Engineer: A lone tryptophan sits among the helices of the site on our target, shikimate kinase from Actinomycetes.

The target sequence is MTGASDGPLAILIGPMASGKTSVGRELARLCDVGFRDLDHEIVARSGRSIPELFATDGEDGFRALEAEVLTELLSEHTGVLSLGGGAPLVPISAAALSGRPVVLLEIDPAIAGRRLHGGSGRPLIAGDDPLARWASISAARMPAYRALARHTVDAGDGTAAEVAARIRALLAHGSLAHPDSCPSQTQEQER

The starting minibinder is SKEHEREIQEGHATLIELYEKNPDDIGLFKRLDYFVEAYANGAENLSDEEMEINRKILEQAIAEQ

Predicted complex (target, then binder):
């Protein structure tokens, strides 16, 4: 019985531009664990990009592979896991997340749109900016993300490191009996 | 190229129209994510092969209406 490895320490979800990758890497560093991303693992396993998989295997084929890889990661990976924006919306994948430490990175659509432009990029095209329209559509999915999440953080407030620190604090409260089960708030890391 | 960027923008607009008619279609939402990513990362840098993949994805979405 090797139950010490009960799957990922945290599973980050949220829309594109919410910072799942950068926040996830910072959280993994703070907790001294590994970081993995579902889309990257799908690409590594298949040898094909996500668009290629959609084009060759169709939606159903891609969904089947995505669910298979997610199930393996939930069983084998003990660090931080980030998911693409669409993966948590797929019913079989949402069911696999049930009972797990899902953390939603919330973000204001206006902030998300600006991040997709690089934060200081070219001016938005009025009313027809594809990135701004996508940001609004993506934000409309927030209720579905909230339904899955055990914890929620405002990813538009602060740096990736600051957001990651807030997530670590939330995870530590979830396992209050052992403050050292994740790198606690600095005692051992400040040497 | 500029032509690749325009094609991605036009494909994105088409996907948004399809999605607005059926907002519960998760497949359309995932395709939107892909086209947004291509635009944000510089669609002019996509190869002809990658653009052909984009066209197939868009054609699939239109056919599924």

Analyst: All structures and outcomes here are computed, not measured, with each effect drawn from a comparison of predicted interfaces.

Engineer: Does the p.Ile16Ala variant bind the target less well than the start?

Analyst: Yes, far less well in the prediction. Ile16, on the binder's first helix, lies against target Arg133 and Ile137. With alanine, no reliable pose emerges, perhaps because a methyl group covers too little of that patch in this background. The start remains the current lead.

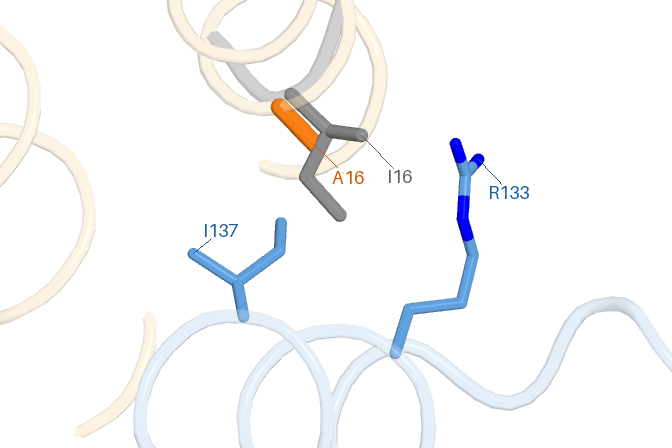
The change p.Ile16Ala is overlaid on the earlier pose beside target Arg133 and Ile137, with the old side chain gray, the new one orange and target residues blue. In every panel, a dashed line is a polar contact in that particular model; the description keeps to bonds found in a majority of the models.

Engineer: Do p.His12Val and p.Phe29Gln render the binder less effective?

Analyst: No, it is predicted to be about equally effective, so the current lead stays. Valine keeps histidine's contact with target Pro130. On the binder's second helix, Phe29 nestles among target Gly86, Leu89, Ile137, Ser138 and Arg141, whereas glutamine only grazes Leu89 and Arg141. The contacts don't explain why that loss is tolerated.

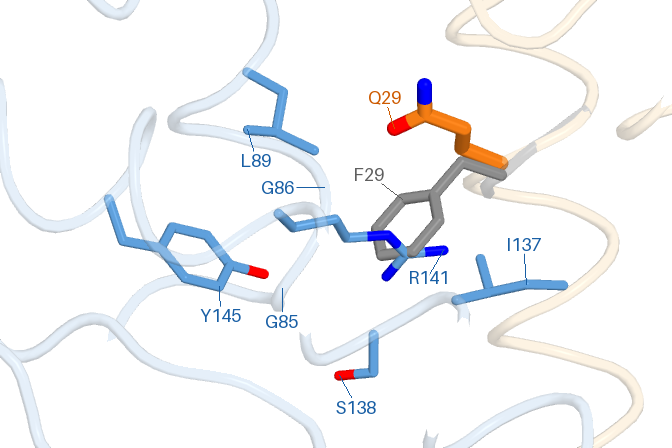
The change p.Phe29Gln is shown among target Gly86, Leu89, Ile137, Ser138 and Arg141.

Engineer: Would p.Tyr19Leu with p.Phe29Leu disrupt binding?

Analyst: Yes, predicted binding is severely disrupted, with no dependable placement. Binder Tyr19 rests on target Ile137 and hydrogen-bonds to Arg141, a bond leucine's side chain cannot make. Two aromatic rings go at once, so neither change can take the blame alone.

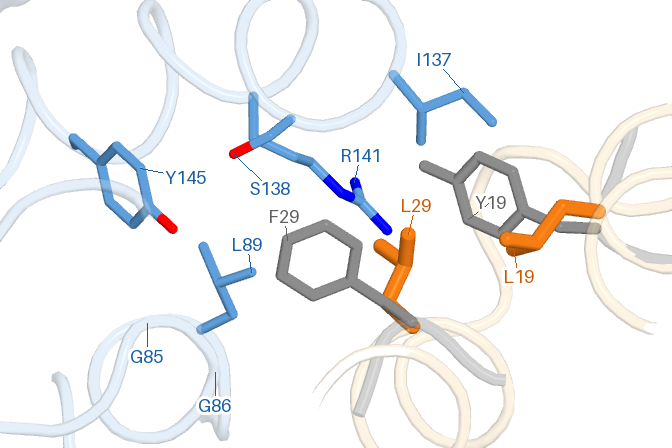
The changes p.Tyr19Leu and p.Phe29Leu are overlaid on the earlier pose near target Leu89, Ile137 and Arg141.

Engineer: Can you tell me whether p.Glu20Tyr damages the interface?

Analyst: Yes, modelled binding likely suffers greatly. Glu20, on the binder's first helix, forms a salt bridge with target Arg133. The variant finds no convincing pose, plausibly because a neutral ring cannot replace that charge pairing.

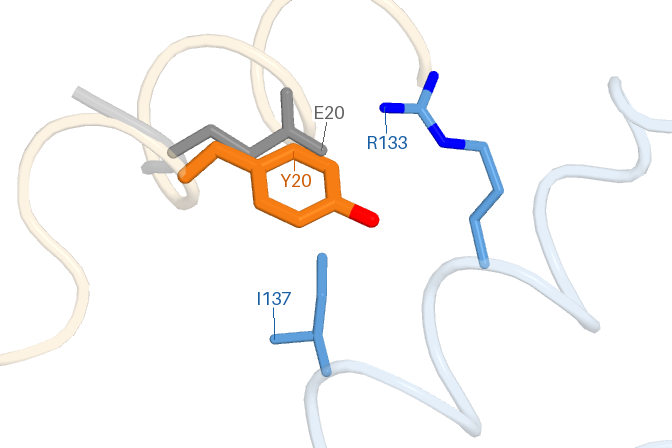
The change p.Glu20Tyr is overlaid on the earlier pose beside target Arg133 and Ile137.

Engineer: Would p.Tyr19Val be a step backward?

Analyst: Yes, predicted binding worsens sharply, and the pose becomes uncertain. Valine lacks tyrosine's reach toward target Arg141 and has no hydroxyl, either of which may matter in this background.

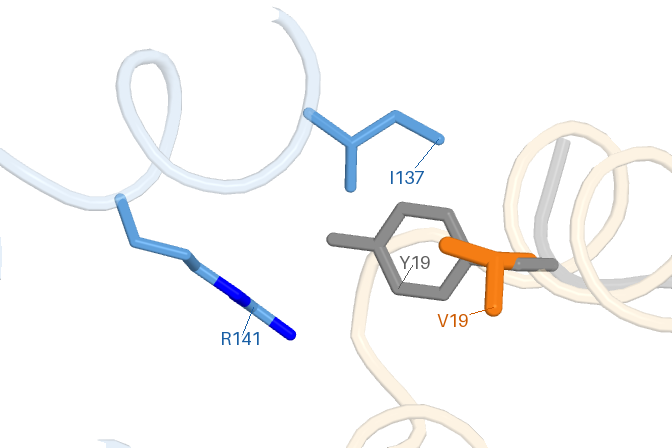
The change p.Tyr19Val is overlaid on the earlier pose beside target Ile137 and Arg141.

Engineer: Does the design with p.Pro23Asp and p.Asp33Leu bind less well?

Analyst: Yes, it is expected to bind far less well, and it cannot be placed reliably. The backbone of binder loop residue Pro23 hydrogen-bonds to target Arg141, while binder Asp33 touches target Met16 and hydrogen-bonds to the tryptophan, Trp134. A looser loop or the lost carboxylate could be responsible.

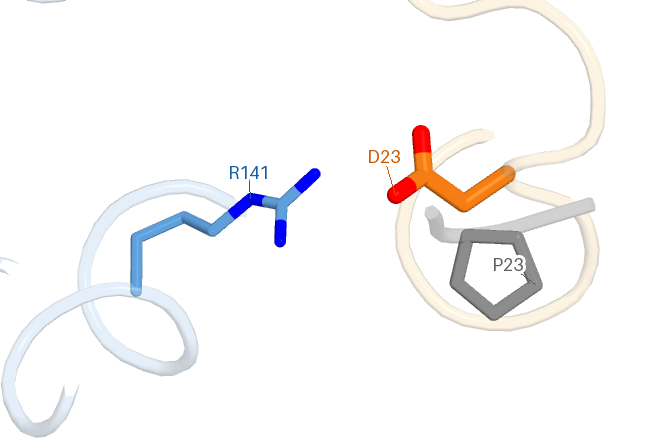
The change p.Pro23Asp is overlaid on the earlier pose beside target Arg141.

Engineer: Do p.Ile26Gln and p.Val36Trp make the binder less effective?

Analyst: Yes, far less effective as modelled, with no trustworthy pose. On the binder's second helix, Ile26 meets target Leu89 and Val90, and Val36 fits against target Leu116, Leu131 and Trp134. Glutamine may be too polar for its patch, or tryptophan too bulky.

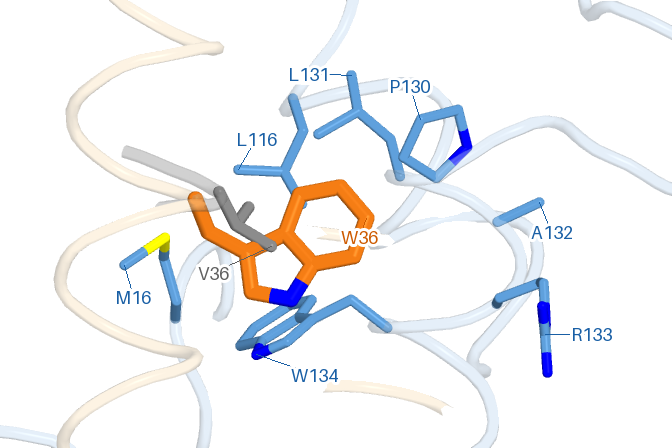
The change p.Val36Trp is overlaid on the earlier pose near target Leu116, Leu131 and Trp134.

Engineer: Would p.His12Ile with p.Tyr19Thr disrupt binding?

Analyst: No, the pair enhances predicted binding, and this design becomes the current lead. Binder Ile12 only brushes target Pro130. Threonine keeps the contact with target Ile137 but loses the bond to Arg141, and binder Leu32 now reaches Ile137 too. That bond therefore seems dispensable. Since similarly sized valine fares badly, threonine's hydroxyl or the accompanying isoleucine may make the difference.

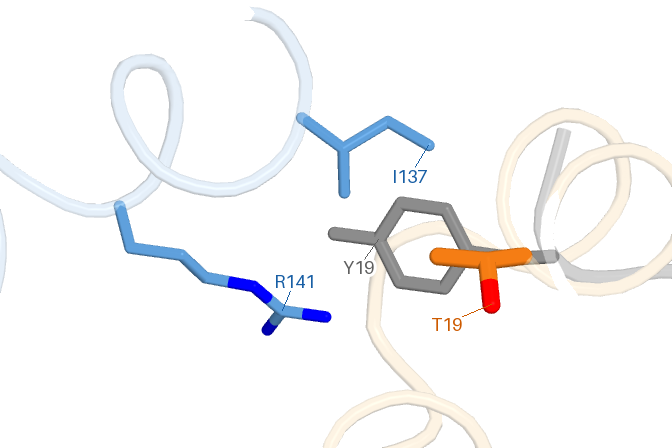
The change p.Tyr19Thr is shown beside target Ile137 and Arg141.

Engineer: Can you tell me whether p.Glu44Asp with p.Ile57Thr damages the interface?

Analyst: Yes, computed binding likely suffers. Binder loop position 44 has no lasting target contact either way. Ile57, on the binder's third helix, covers target Phe54 and Ala55, while threonine meets Pro51 instead. Binder Asp33 and Val36 also lose target Trp134, suggesting a wider shift in fit.

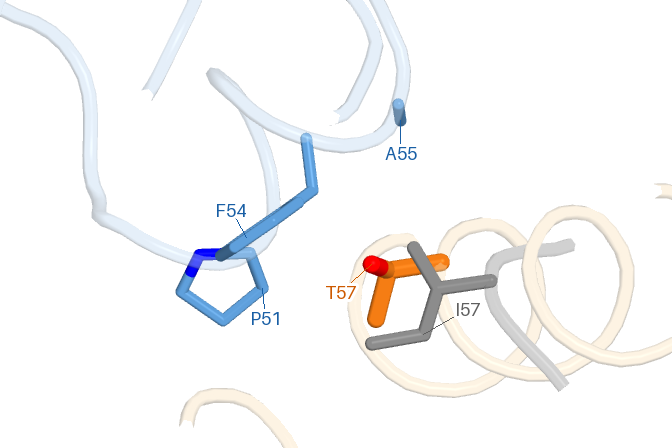
The change p.Ile57Thr is shown beside target Pro51, Phe54 and Ala55.

Engineer: Would p.Ala43Asn be a step backward?

Analyst: Yes, predicted binding worsens greatly, although neither residue in this binder loop steadily touches the target. Binder Lys30 gains a salt bridge to target Asp39 and leaves Gly86, and binder Lys56 leaves target Ala55. These shifts don't readily explain so large a drop.

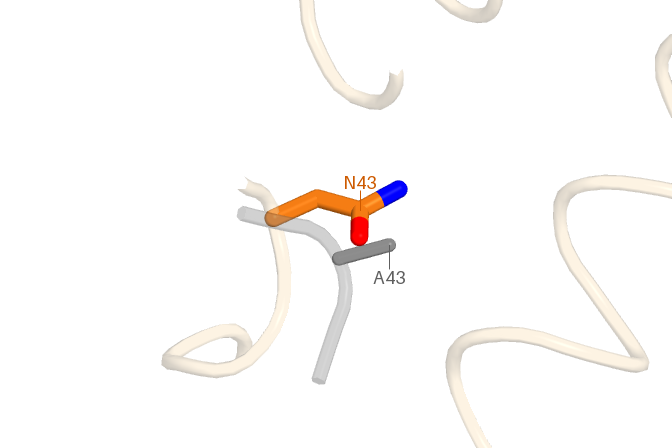
The change p.Ala43Asn is shown with the old binder overlaid on the new pose and no target residue near enough to draw.

Engineer: Does the design with p.Ile26Val and p.Arg31Phe bind less well than the current lead?

Analyst: Yes, less well by prediction. The shorter valine keeps target Leu89 but loses Val90. Phenylalanine, on the second helix, leans on target Phe54 as arginine does, but carries no charge. Binder Lys56 and Ile57 both lose target Ala55, and either change could be the cause.

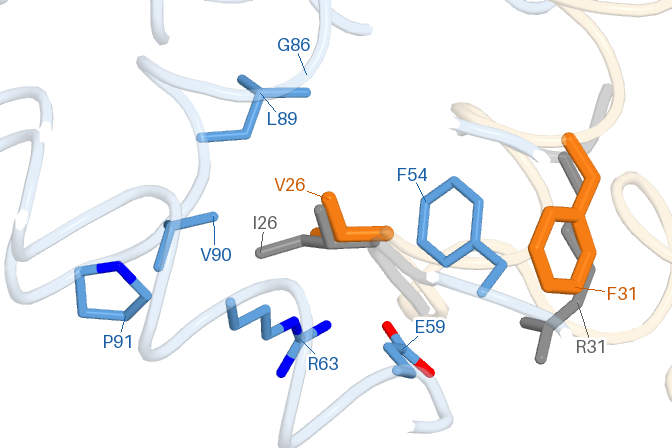
The changes p.Ile26Val and p.Arg31Phe are shown near target Phe54, Glu59, Leu89 and Val90.

Engineer: Do p.Leu32Phe and p.Asp33Pro render the binder less effective?

Analyst: Yes, far less effective in the prediction, which settles on no credible pose. Binder Leu32 sits against target Trp134 and Ile137, where phenylalanine may crowd. Proline removes the carboxylate that bonds to Trp134 and probably distorts the second helix.

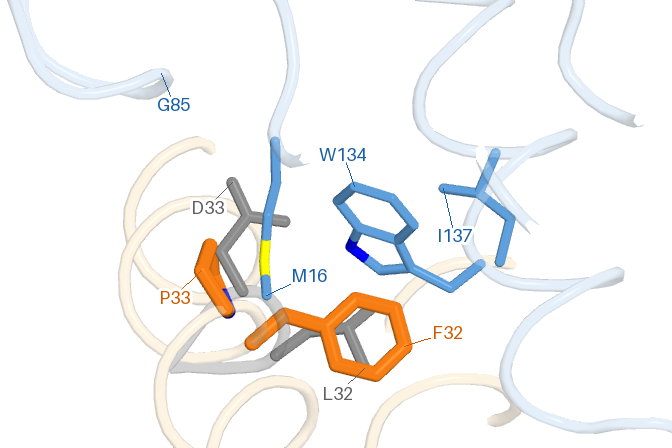
The changes p.Leu32Phe and p.Asp33Pro are shown near target Met16, Trp134 and Ile137.

Engineer: Would p.Ala40Leu with p.Glu44Gln disrupt binding?

Analyst: Yes, modelled binding is disrupted. Leucine, late in the second helix, keeps alanine's contact with target Leu116, and binder position 44 still has no steady partner. Binder Lys30 trades target Gly86 for Asp39, while binder Lys56 and Ile57 lose target Ala55. Added bulk may nudge the binder aside, though the changes aren't separated.

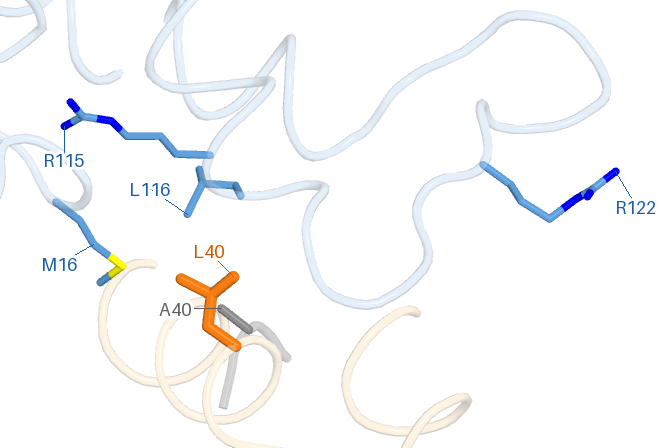
The change p.Ala40Leu is shown near target Met16, Arg115, Leu116 and Arg122.

Engineer: Can you tell me whether p.Lys30Met damages the interface?

Analyst: No, it likely benefits predicted binding, and it joins the current lead. Binder Lys30 lies against target Phe54, Phe62 and Gly86 and pairs with Glu66. Methionine gives up the salt bridge, keeps the packing and adds target Arg63, although binder Phe29 loses Gly86. A flexible, nonpolar chain probably suits this aromatic pocket better than a charged one.

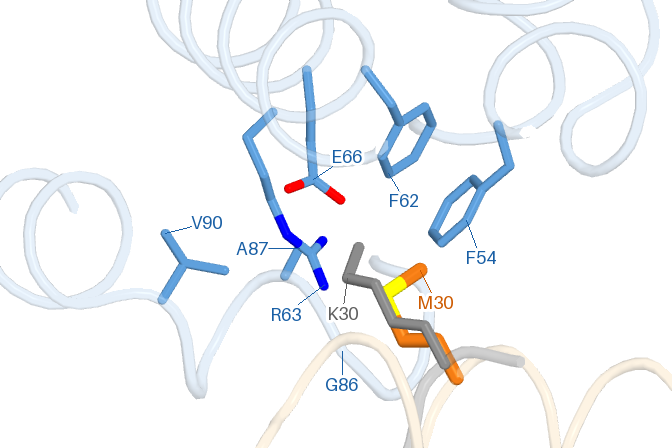
The change p.Lys30Met is shown among target Phe54, Phe62, Arg63, Glu66 and Gly86.

Engineer: Would p.Gly27Glu be a step backward?

Analyst: Yes, expected binding worsens sharply. The backbone of Gly27, early in the binder's second helix, hydrogen-bonds to target Glu59. Glutamate loses that bond and presses a like charge against Glu59, while binder Arg31 leaves target Phe54. New salt bridges, from binder Glu27 to target Arg63 and binder Arg31 to Glu59, apparently cannot compensate.

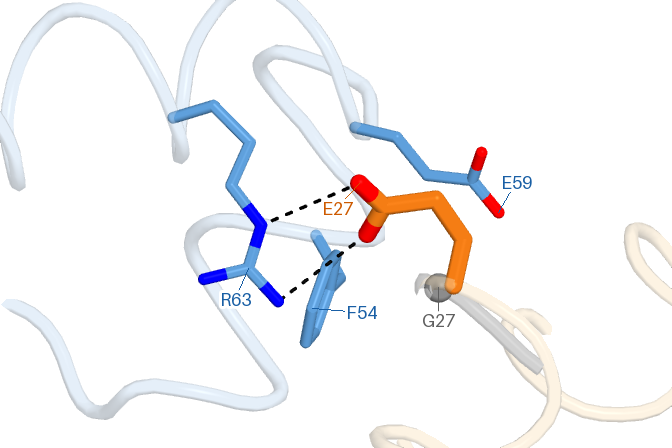
The change p.Gly27Glu is shown beside target Phe54, Glu59 and Arg63.

Engineer: Does the design with p.Ile16Ala and p.Tyr34Ile bind less well?

Analyst: No, it is predicted to bind better and becomes the current lead. Alanine keeps target Arg133 but loses Pro130 and Ile137. On the second helix, Ile34 retains tyrosine's contact with target Pro51 and adds Phe54. Binder Ile12 settles onto Pro130 and binder Arg31 pairs with target Glu59, though binder Ile26 loses target Val90. Alanine alone fares badly in the starting design, so its effect seems to depend on Ile34 or the changes already carried forward.

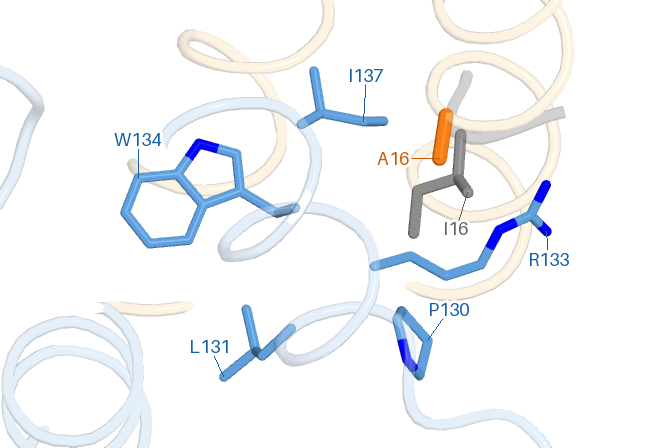
The change p.Ile16Ala is shown near target Pro130, Arg133 and Ile137.

Engineer: Which design is best overall?

Analyst: That one, predicted to bind far better than the start. It carries p.His12Ile, p.Ile16Ala, p.Tyr19Thr, p.Lys30Met and p.Tyr34Ile.

Its sequence is SKEHEREIQEGIATLAELTEKNPDDIGLFMRLDIFVEAYANGAENLSDEEMEINRKILEQAIAEQ

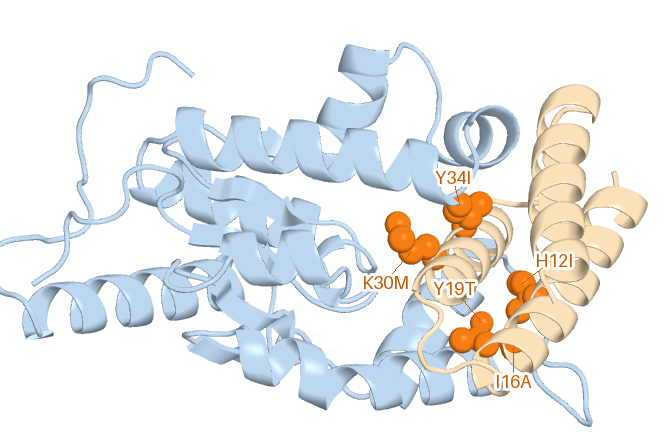
The whole final complex is shown with the target pale blue, the binder pale orange and side chains that differ from the start as orange spheres.

Engineer: What does this target want from a binder?

Analyst: The predictions favor a largely nonpolar face on the binder's second helix. The clearest case is Met30 against target Phe54 and Phe62. Binder Ile34 and Ile57 cover target Pro51 and Phe54, while binder Leu32 and Val36 flank target Trp134, with binder Asp33 supplying a hydrogen bond. Binder Ile26 and Phe29 meet target Leu89, though the ring appears replaceable in at least one background.

Around that core, they favor an acid at binder position 20 for target Arg133, glycine at 27 beside target Glu59, alanine at 43, and isoleucine at 12 together with threonine at 19. They disfavor glutamate at 27 and, in the starting background, valine at 19. On weaker evidence from paired changes, they also disfavor proline at 33, polar residues at 26 and 57, and extra bulk at 32, 36 and 40.